# Reading a nanobody interface with RimM, residue by residue

The target is ribosome maturation factor RimM from Cyanophyceae: MTIRPSKTPRSKVASGTAPLVPPDGWMEIGSIVGAQGIKGEVKVYPNSDFPERFERAGERWLWGATDVEPRSIQLQKGYEIPGKGLFVVQLAGIETRSQAENLRGQMLLLPATDRPRLSPGEYHSQDLIGLPVFHGVTGVEVGTVADIFTAGHEILVVSVPNGDGKIAEAMIPFVKEIVPVVDLANRRIEILPPPGLLELYVTAKPLSGFKDLQDLQD

The starting nanobody, numbered sequentially along its chain: QVQLVESGGGLVQTGGSLRLSCAASGRTFSIFIMGWFRQAPGKEREFVSSINLFGGETFYANSVKGRFTISRDNAKNTVYLQMNSLKAEDTAVYYCAAGLLTRDGILRESNVDYWGQGTQVTVSS

Modelled complex:
Amino acid sequence: MTIRPSKTPRSKVASGTAPLVPPDGWMEIGSIVGAQGIKGEVKVYPNSDFPERFERAGERWLWGATDVEPRSIQLQKGYEIPGKGLFVVQLAGIETRSQAENLRGQMLLLPATDRPRLSPGEYHSQDLIGLPVFHGVTGVEVGTVADIFTAGHEILVVSVPNGDGKIAEAMIPFVKEIVPVVDLANRRIEILPPPGLLELYVTAKPLSGFKDLQDLQD
Amino acid sequence: QVQLVESGGGLVQTGGSLRLSCAASGRTFSIFIMGWFRQAPGKEREFVSSINLFGGETFYANSVKGRFTISRDNAKNTVYLQMNSLKAEDTAVYYCAAGLLTRDGILRESNVDYWGQGTQVTVSS
């Protein structure tokens, strides 16, 4: 089971010109930084953590400083240049180096609502945050997904109410053995925590202002 | 409740090696960050090494990096510390420790939930 980040695209590294801004309803996935070779392939500096956006054939949109609206173009194939942080893509109709160079400085766009395709057992973090979490044996609601992070593995942070009006954060490893059910249609996550795990997080003794003390020490 | 039992301590000459083991009983071992602390006579207990859930990230005190290796076997509920190139300053009581995962994955003495009883390691010249 894996979780894709809900977002925060990589910072754009423009060619030093004034930054283009994508029009409303569109998002930048990368910028064209020049030609690759003599057959019209282009180099793309990515602004997306999803490599399939530069590799999988399909529709993309070009956006340049003089455009009134994004221009549809078909991505035919692409690959990453290892160690350079760039992709090379082949765009339909772009068949010469001159044609590819004319695209320098333009953005590649997708609709802002685009979501990467998910494999079975793969989830977007934004779809999991806020879901109620239930104990898979008792059916009792134990809390809500508040956050997701990685510590060698994906971890759900589950806010667990503590009867005293306090909230504890339980760190739940996102693996099938512990999280057997993720039901987005019914907005339900079921967990099978090892016995006593939730209670340990609820009874863990925080120092008063522990976060604040650590901040003060830095 | 979790109980931690260390073994493998003893007397060894400088430059030698020892392998410590810590067997956990009780609750599921795999949900804890496991680690080792040590206390030399007259000194405060200090961090030695830790290993996150699923055998992911490992951490080492600067004084032991390159000489000590931590590992865990979740099927046997056991954590190991392989200690090589031992020095006199490694002489201490070594304690197994278990703590719940935190956001930074770091095992600190203040967030250890369970301690072992300790095993003596003595390094003689």

All structures and outcomes here come from model predictions, not experiments.

## Around the target's Asp147 and Glu169

For binding to the target, combining R27M, R103N and R108N is predicted to be very harmful. In the starting nanobody, Arg103 in CDR3 forms salt bridges with the target's Asp147 and Glu169 and rests against its Val157. The binder's Arg27 only grazes target Pro195, and Arg108 makes no lasting contact. The mutant cannot be placed reliably on RimM. Losing the salt bridges is the likeliest cause, though three arginines go at once.

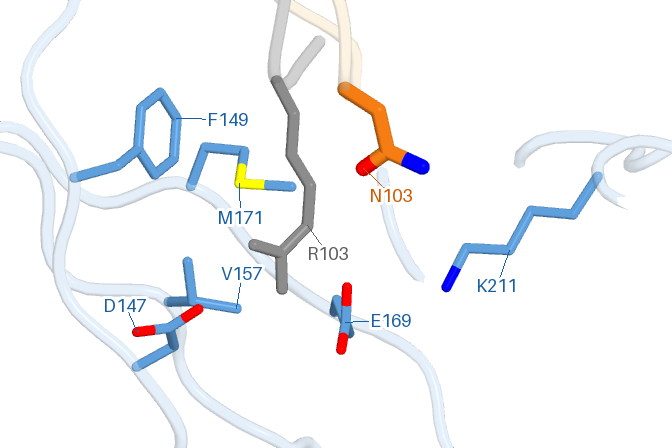
R103N, overlaid on the earlier pose near Asp147, Val157 and Glu169, with the old side chain gray, the new one orange and target residues blue. Each close-up shows one of several predicted models, with close polar atoms joined by dashes; only those that persist from model to model count as bonds in the text.

Next to the starting design, the R103L mutant is expected to bind far worse. Again no convincing pose emerges, and this time position 103 alone is responsible. Leucine could in principle lie against the target's Val157, but it offers nothing to the neighboring carboxylates. Arginine's positive charge and long reach appear to be what this site needs.

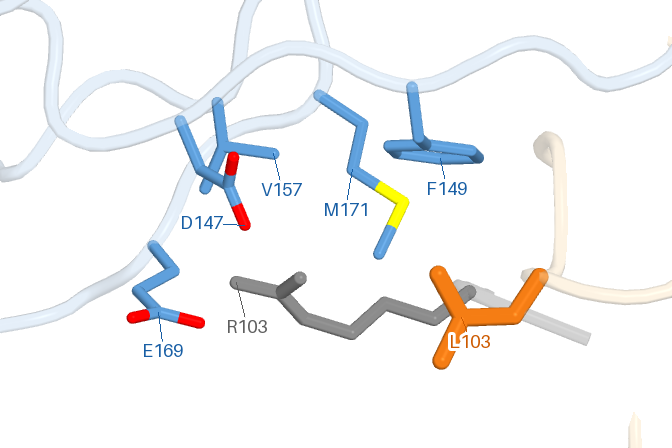
R103L beside the target's Asp147, Val157 and Glu169.

## Across the three binding loops

With T28S and Y114I built in, RimM should find the nanobody an essentially unchanged partner, by the model's reckoning. Thr28 in CDR1 leans on the target's Pro194, while serine, a methyl group smaller, only brushes it. Tyr114 in CDR3 skims target Leu200, and isoleucine has no persistent contact. These look like expendable contacts, and neither substitution is kept.

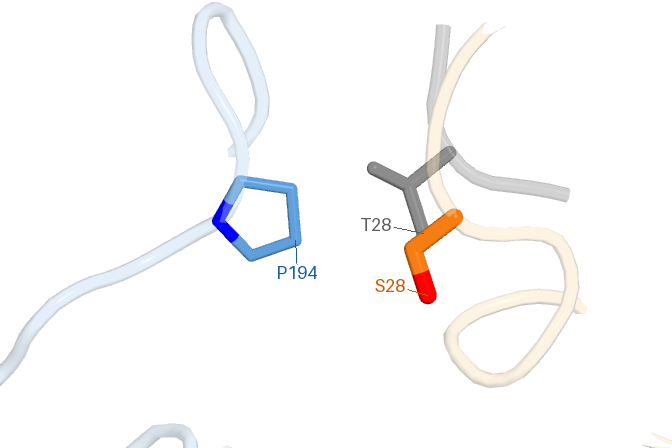
T28S next to the target's Pro194.

Pairing F54S with L101V is computed to be harmful to binding. Phe54 in CDR2 lies against the target's His153 and Pro173, whereas serine just reaches Gly152 and His153. In CDR3, Leu101 sits on a hydrophobic patch formed by target Phe149, Ile155 and Met171. The shorter valine loses Ile155, although its backbone hydrogen-bonds to target Tyr201. The pose shifts, and binder Ile31 leaves Pro194. Reduced nonpolar packing plausibly explains the decline, but the blame cannot be divided.

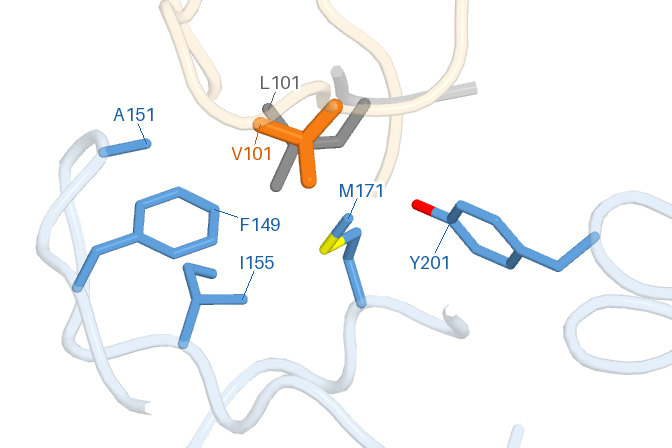
L101V among the target's Phe149, Ile155, Met171 and Tyr201.

Compared with the starting design, the L100P mutant is predicted to bind better. Proline touches the same target residues as leucine, Leu200 and Tyr201, so the visible gains lie elsewhere. As the nanobody resettles, its Ile31 picks up target Gly196 and Leu200, and its Asn52 hydrogen-bonds to the backbone of target Ala151, while Thr28 releases Pro194. Proline restricts the backbone and may reshape CDR3 so that the other loops sit better. This becomes the best design so far.

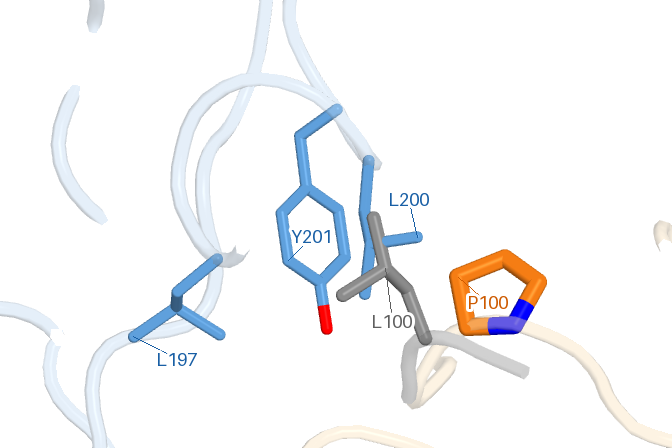
L100P with the target's Leu197, Leu200 and Tyr201.

Add D113H, and the target is expected to find the nanobody about as tight a partner as before. Asp113 in CDR3 hovers at the edge of the target's Leu200 and Lys205, while histidine settles against Leu200. A ring seems a more natural neighbor for leucine than a carboxylate does, yet the closer contact brings no clear benefit. The L100P design stays.

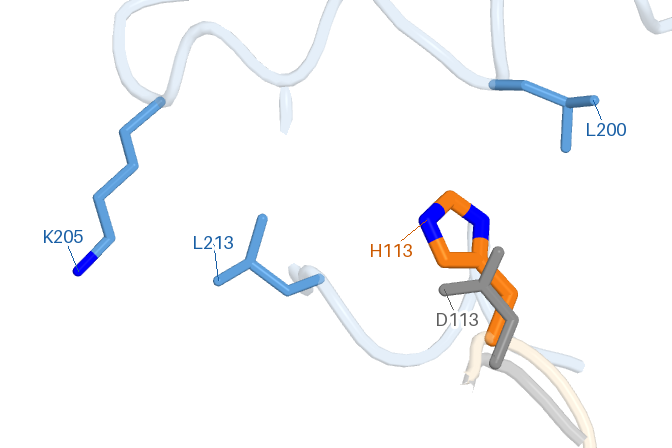
D113H near the target's Leu200, Lys205 and Leu213.

The model judges F54Y together with S110Y to be detrimental to binding. Tyr54 keeps phenylalanine's contacts with target His153 and Pro173, and position 110 in CDR3 has no steady hold on RimM as either residue. What disappears is the hydrogen bond from binder Asn52 to target Ala151. The added hydroxyl at 54 might disturb CDR2, but an indirect effect of Tyr110 is also possible.

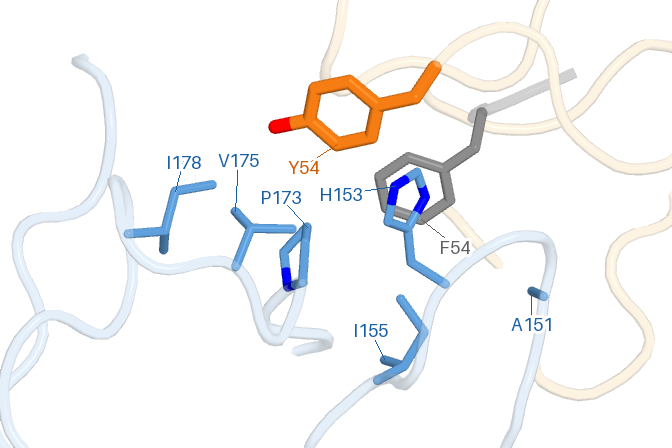
F54Y beside the target's Ala151, His153 and Pro173.

Against the best design so far, a mutant carrying S30I, L101I and D113H has better predicted binding. Leu101 by now touches target Ile155 and Met171, with a backbone hydrogen bond to Tyr201. Isoleucine keeps all that and adds Phe149 and Pro173, suggesting that its shape suits the patch. In CDR1, Ser30 had no regular contact, and Ile30 lightly brushes target Pro173, Val175, Glu177 and Ile178. His113 again meets Leu200. The pose adjusts, with binder Thr28 regaining Pro194 and Ile31 losing Gly196.

Since D113H did little alone, the isoleucines are the likelier contributors, though neither is tested separately. All three substitutions carry forward.

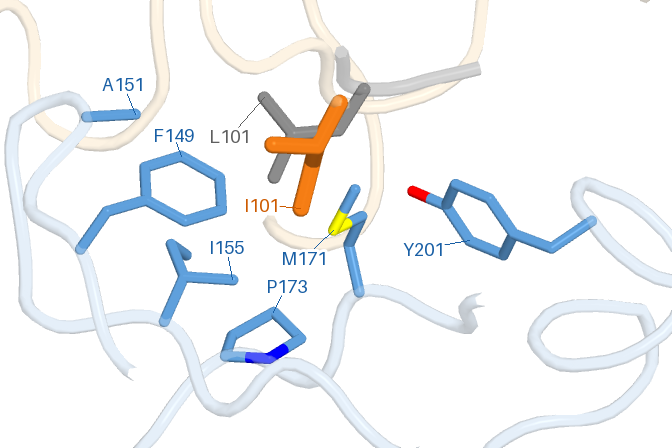
L101I with the target's Phe149, Ile155, Met171, Pro173 and Tyr201.

## Along the target's Leu200 and Tyr201

If F32H and H113M are introduced, the prediction is that RimM finds a looser partner. Phe32 in CDR1 presses against the target's Leu200, which the smaller, more polar histidine scarcely reaches. Methionine at 113 preserves histidine's contact with that same leucine. The contacts therefore point toward the loss of Phe32, without proving it, and the mutant is dropped.

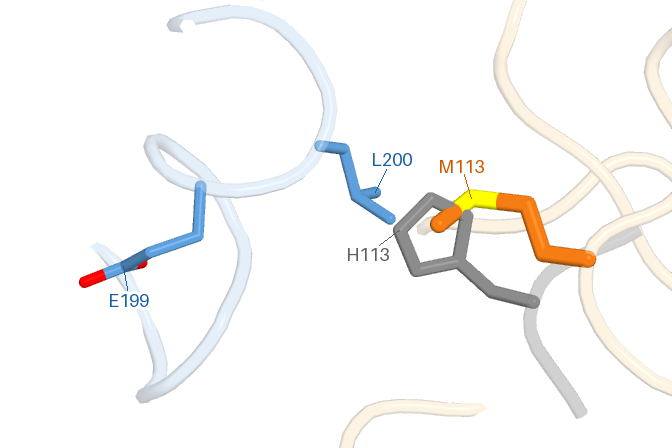
H113M by the target's Glu199 and Leu200.

For binding, N52S plus P100Q is modelled as beneficial. Gln100 lies against target Tyr201, just as proline did, so the ring is not essential in this background. In CDR2, Asn52 rested on target Ala151, while serine only skims Ala151 and Gly152. Meanwhile binder Glu57 comes to rest on Ala151, and Ile31 recovers Gly196. The smaller serine may make room for Glu57, but neither substitution can claim the gain alone. Both join the best design so far.

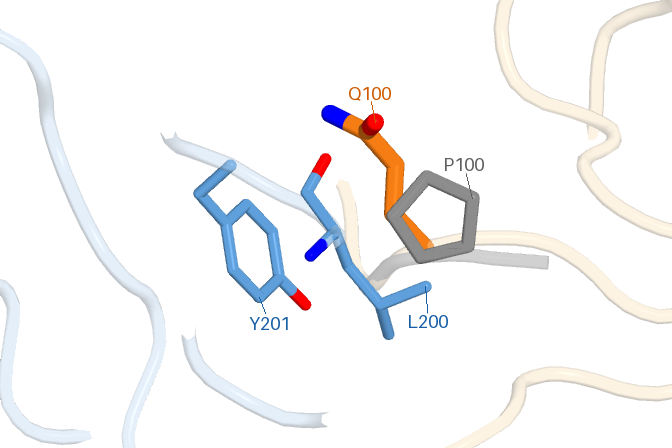
P100Q alongside the target's Leu200 and Tyr201.

Relative to that design, the mutant with I31W and E57L is expected to bind worse. Ile31 nestles among the target's Pro194, Gly196, Leu197 and Leu200. In a shifted pose, tryptophan keeps only Pro194 of these and lies instead against Pro173, Val175, Glu177 and Ile178, perhaps because it is too bulky for the original niche. Glu57 touches target Ala151 and Gly152 and hydrogen-bonds to the Gly152 backbone. Leucine, with no polar tip, retains only Ala151. Either loss could matter.

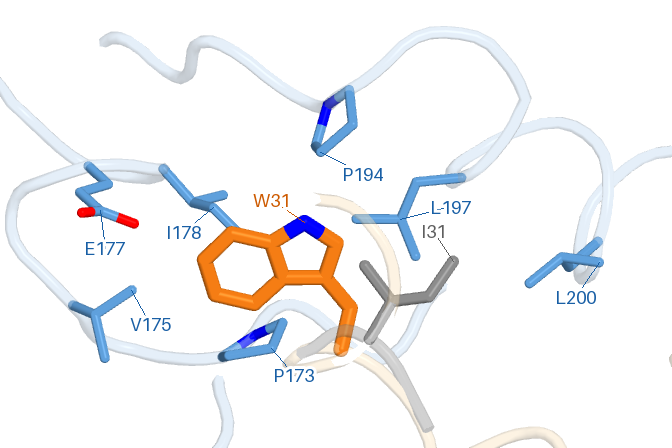
I31W amid the target's Pro173, Val175, Ile178, Pro194, Leu197 and Leu200.

## From the target's Phe149 to His153

Engineer in F32Y, T102Y and R103G, and the target is predicted to find a far looser partner. The mutant has no trustworthy pose, so the tyrosines cannot be assessed. Beforehand, binder Phe32 rested on target Leu200, and Thr102 grazed Phe149 and Ala151. Arg103 lay against Phe149 while pairing with Asp147 and Glu169. Glycine removes that side chain entirely, which, judging from R103L, could be enough to explain the result.

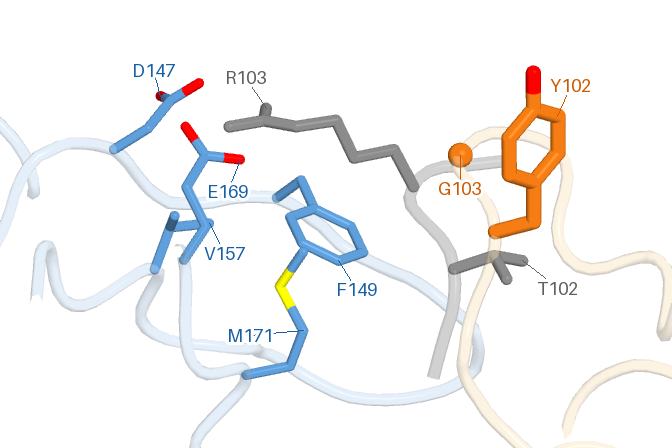
R103G and T102Y, overlaid on the earlier pose near the target's Asp147, Phe149 and Glu169.

The combination of I101V, R103S and H113Y is computed to be severely harmful to binding. Once more, the complex cannot be modelled with confidence. Valine trims the side chain covering the target's Phe149 patch, and tyrosine replaces the histidine at target Leu200. The main suspect, however, is Ser103, which is short, uncharged and unable to form arginine's salt bridges.

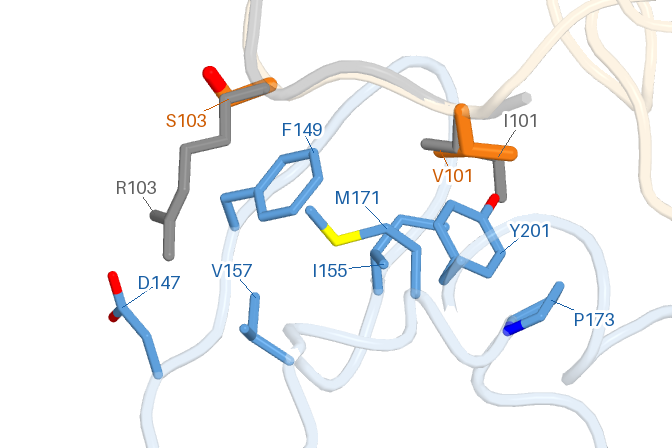
I101V and R103S, overlaid on the earlier pose near the target's Asp147, Phe149, Ile155 and Met171.

Next to the best design so far, the F54N mutant is predicted to bind far worse. Phe54 now spans the target's His153 and Val175. Asparagine touches Gly152 and His153 and hydrogen-bonds to the Gly152 backbone, but loses Val175. The pose moves: binder Glu57 gives up both Ala151 and its own hydrogen bond to Gly152, and Ile31 slips off Gly196. The new polar contact seems a poor trade for a nonpolar ring that helps position the nanobody.

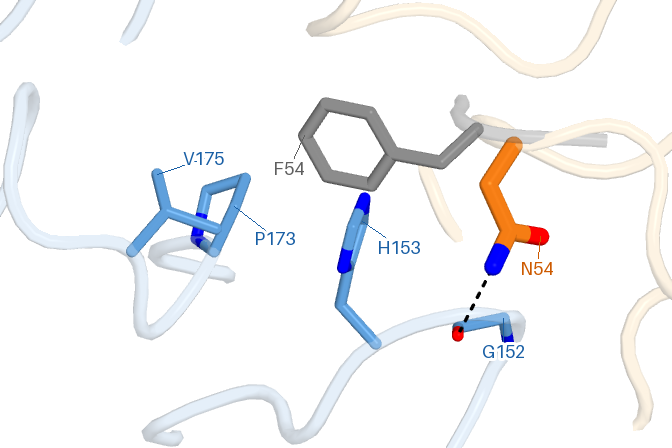
F54N with the target's Gly152, His153, Pro173 and Val175.

## The whole interface

The best design overall carries S30I, N52S, L100Q, L101I and D113H. Its predicted binding is far better than the starting nanobody's, and its modelled interface is moderately confident.

Its sequence: QVQLVESGGGLVQTGGSLRLSCAASGRTFIIFIMGWFRQAPGKEREFVSSISLFGGETFYANSVKGRFTISRDNAKNTVYLQMNSLKAEDTAVYYCAAGQITRDGILRESNVHYWGQGTQVTVSS

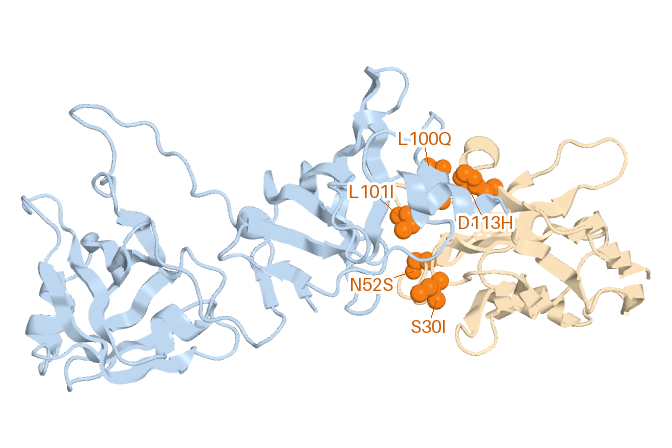
The final complex, with RimM pale blue, the nanobody pale orange and the substituted side chains as orange spheres.

The predictions favor keeping the binder's Arg103 opposite the target's Asp147 and Glu169, since every mutant lacking it fares far worse. They also favor phenylalanine at 54, against target His153 and Val175, and a hydrophobic residue at 101, with isoleucine covering Phe149, Ile155, Met171 and Pro173.

Along the target's stretch from Pro194 to Leu200, they favor the binder's nonpolar Ile31 and Phe32, while Glu57 supplies a hydrogen bond to the target's Gly152 backbone. Binder positions 100 and 113 look more flexible, with glutamine against Tyr201 and histidine against Leu200 in the best design.

Above all, the predictions argue against an uncharged residue at 103 or a small polar one at 54. More tentatively, because these substitutions only appear in combinations, they discourage tryptophan at 31, histidine at 32, tyrosine at 54, leucine at 57 and valine at 101.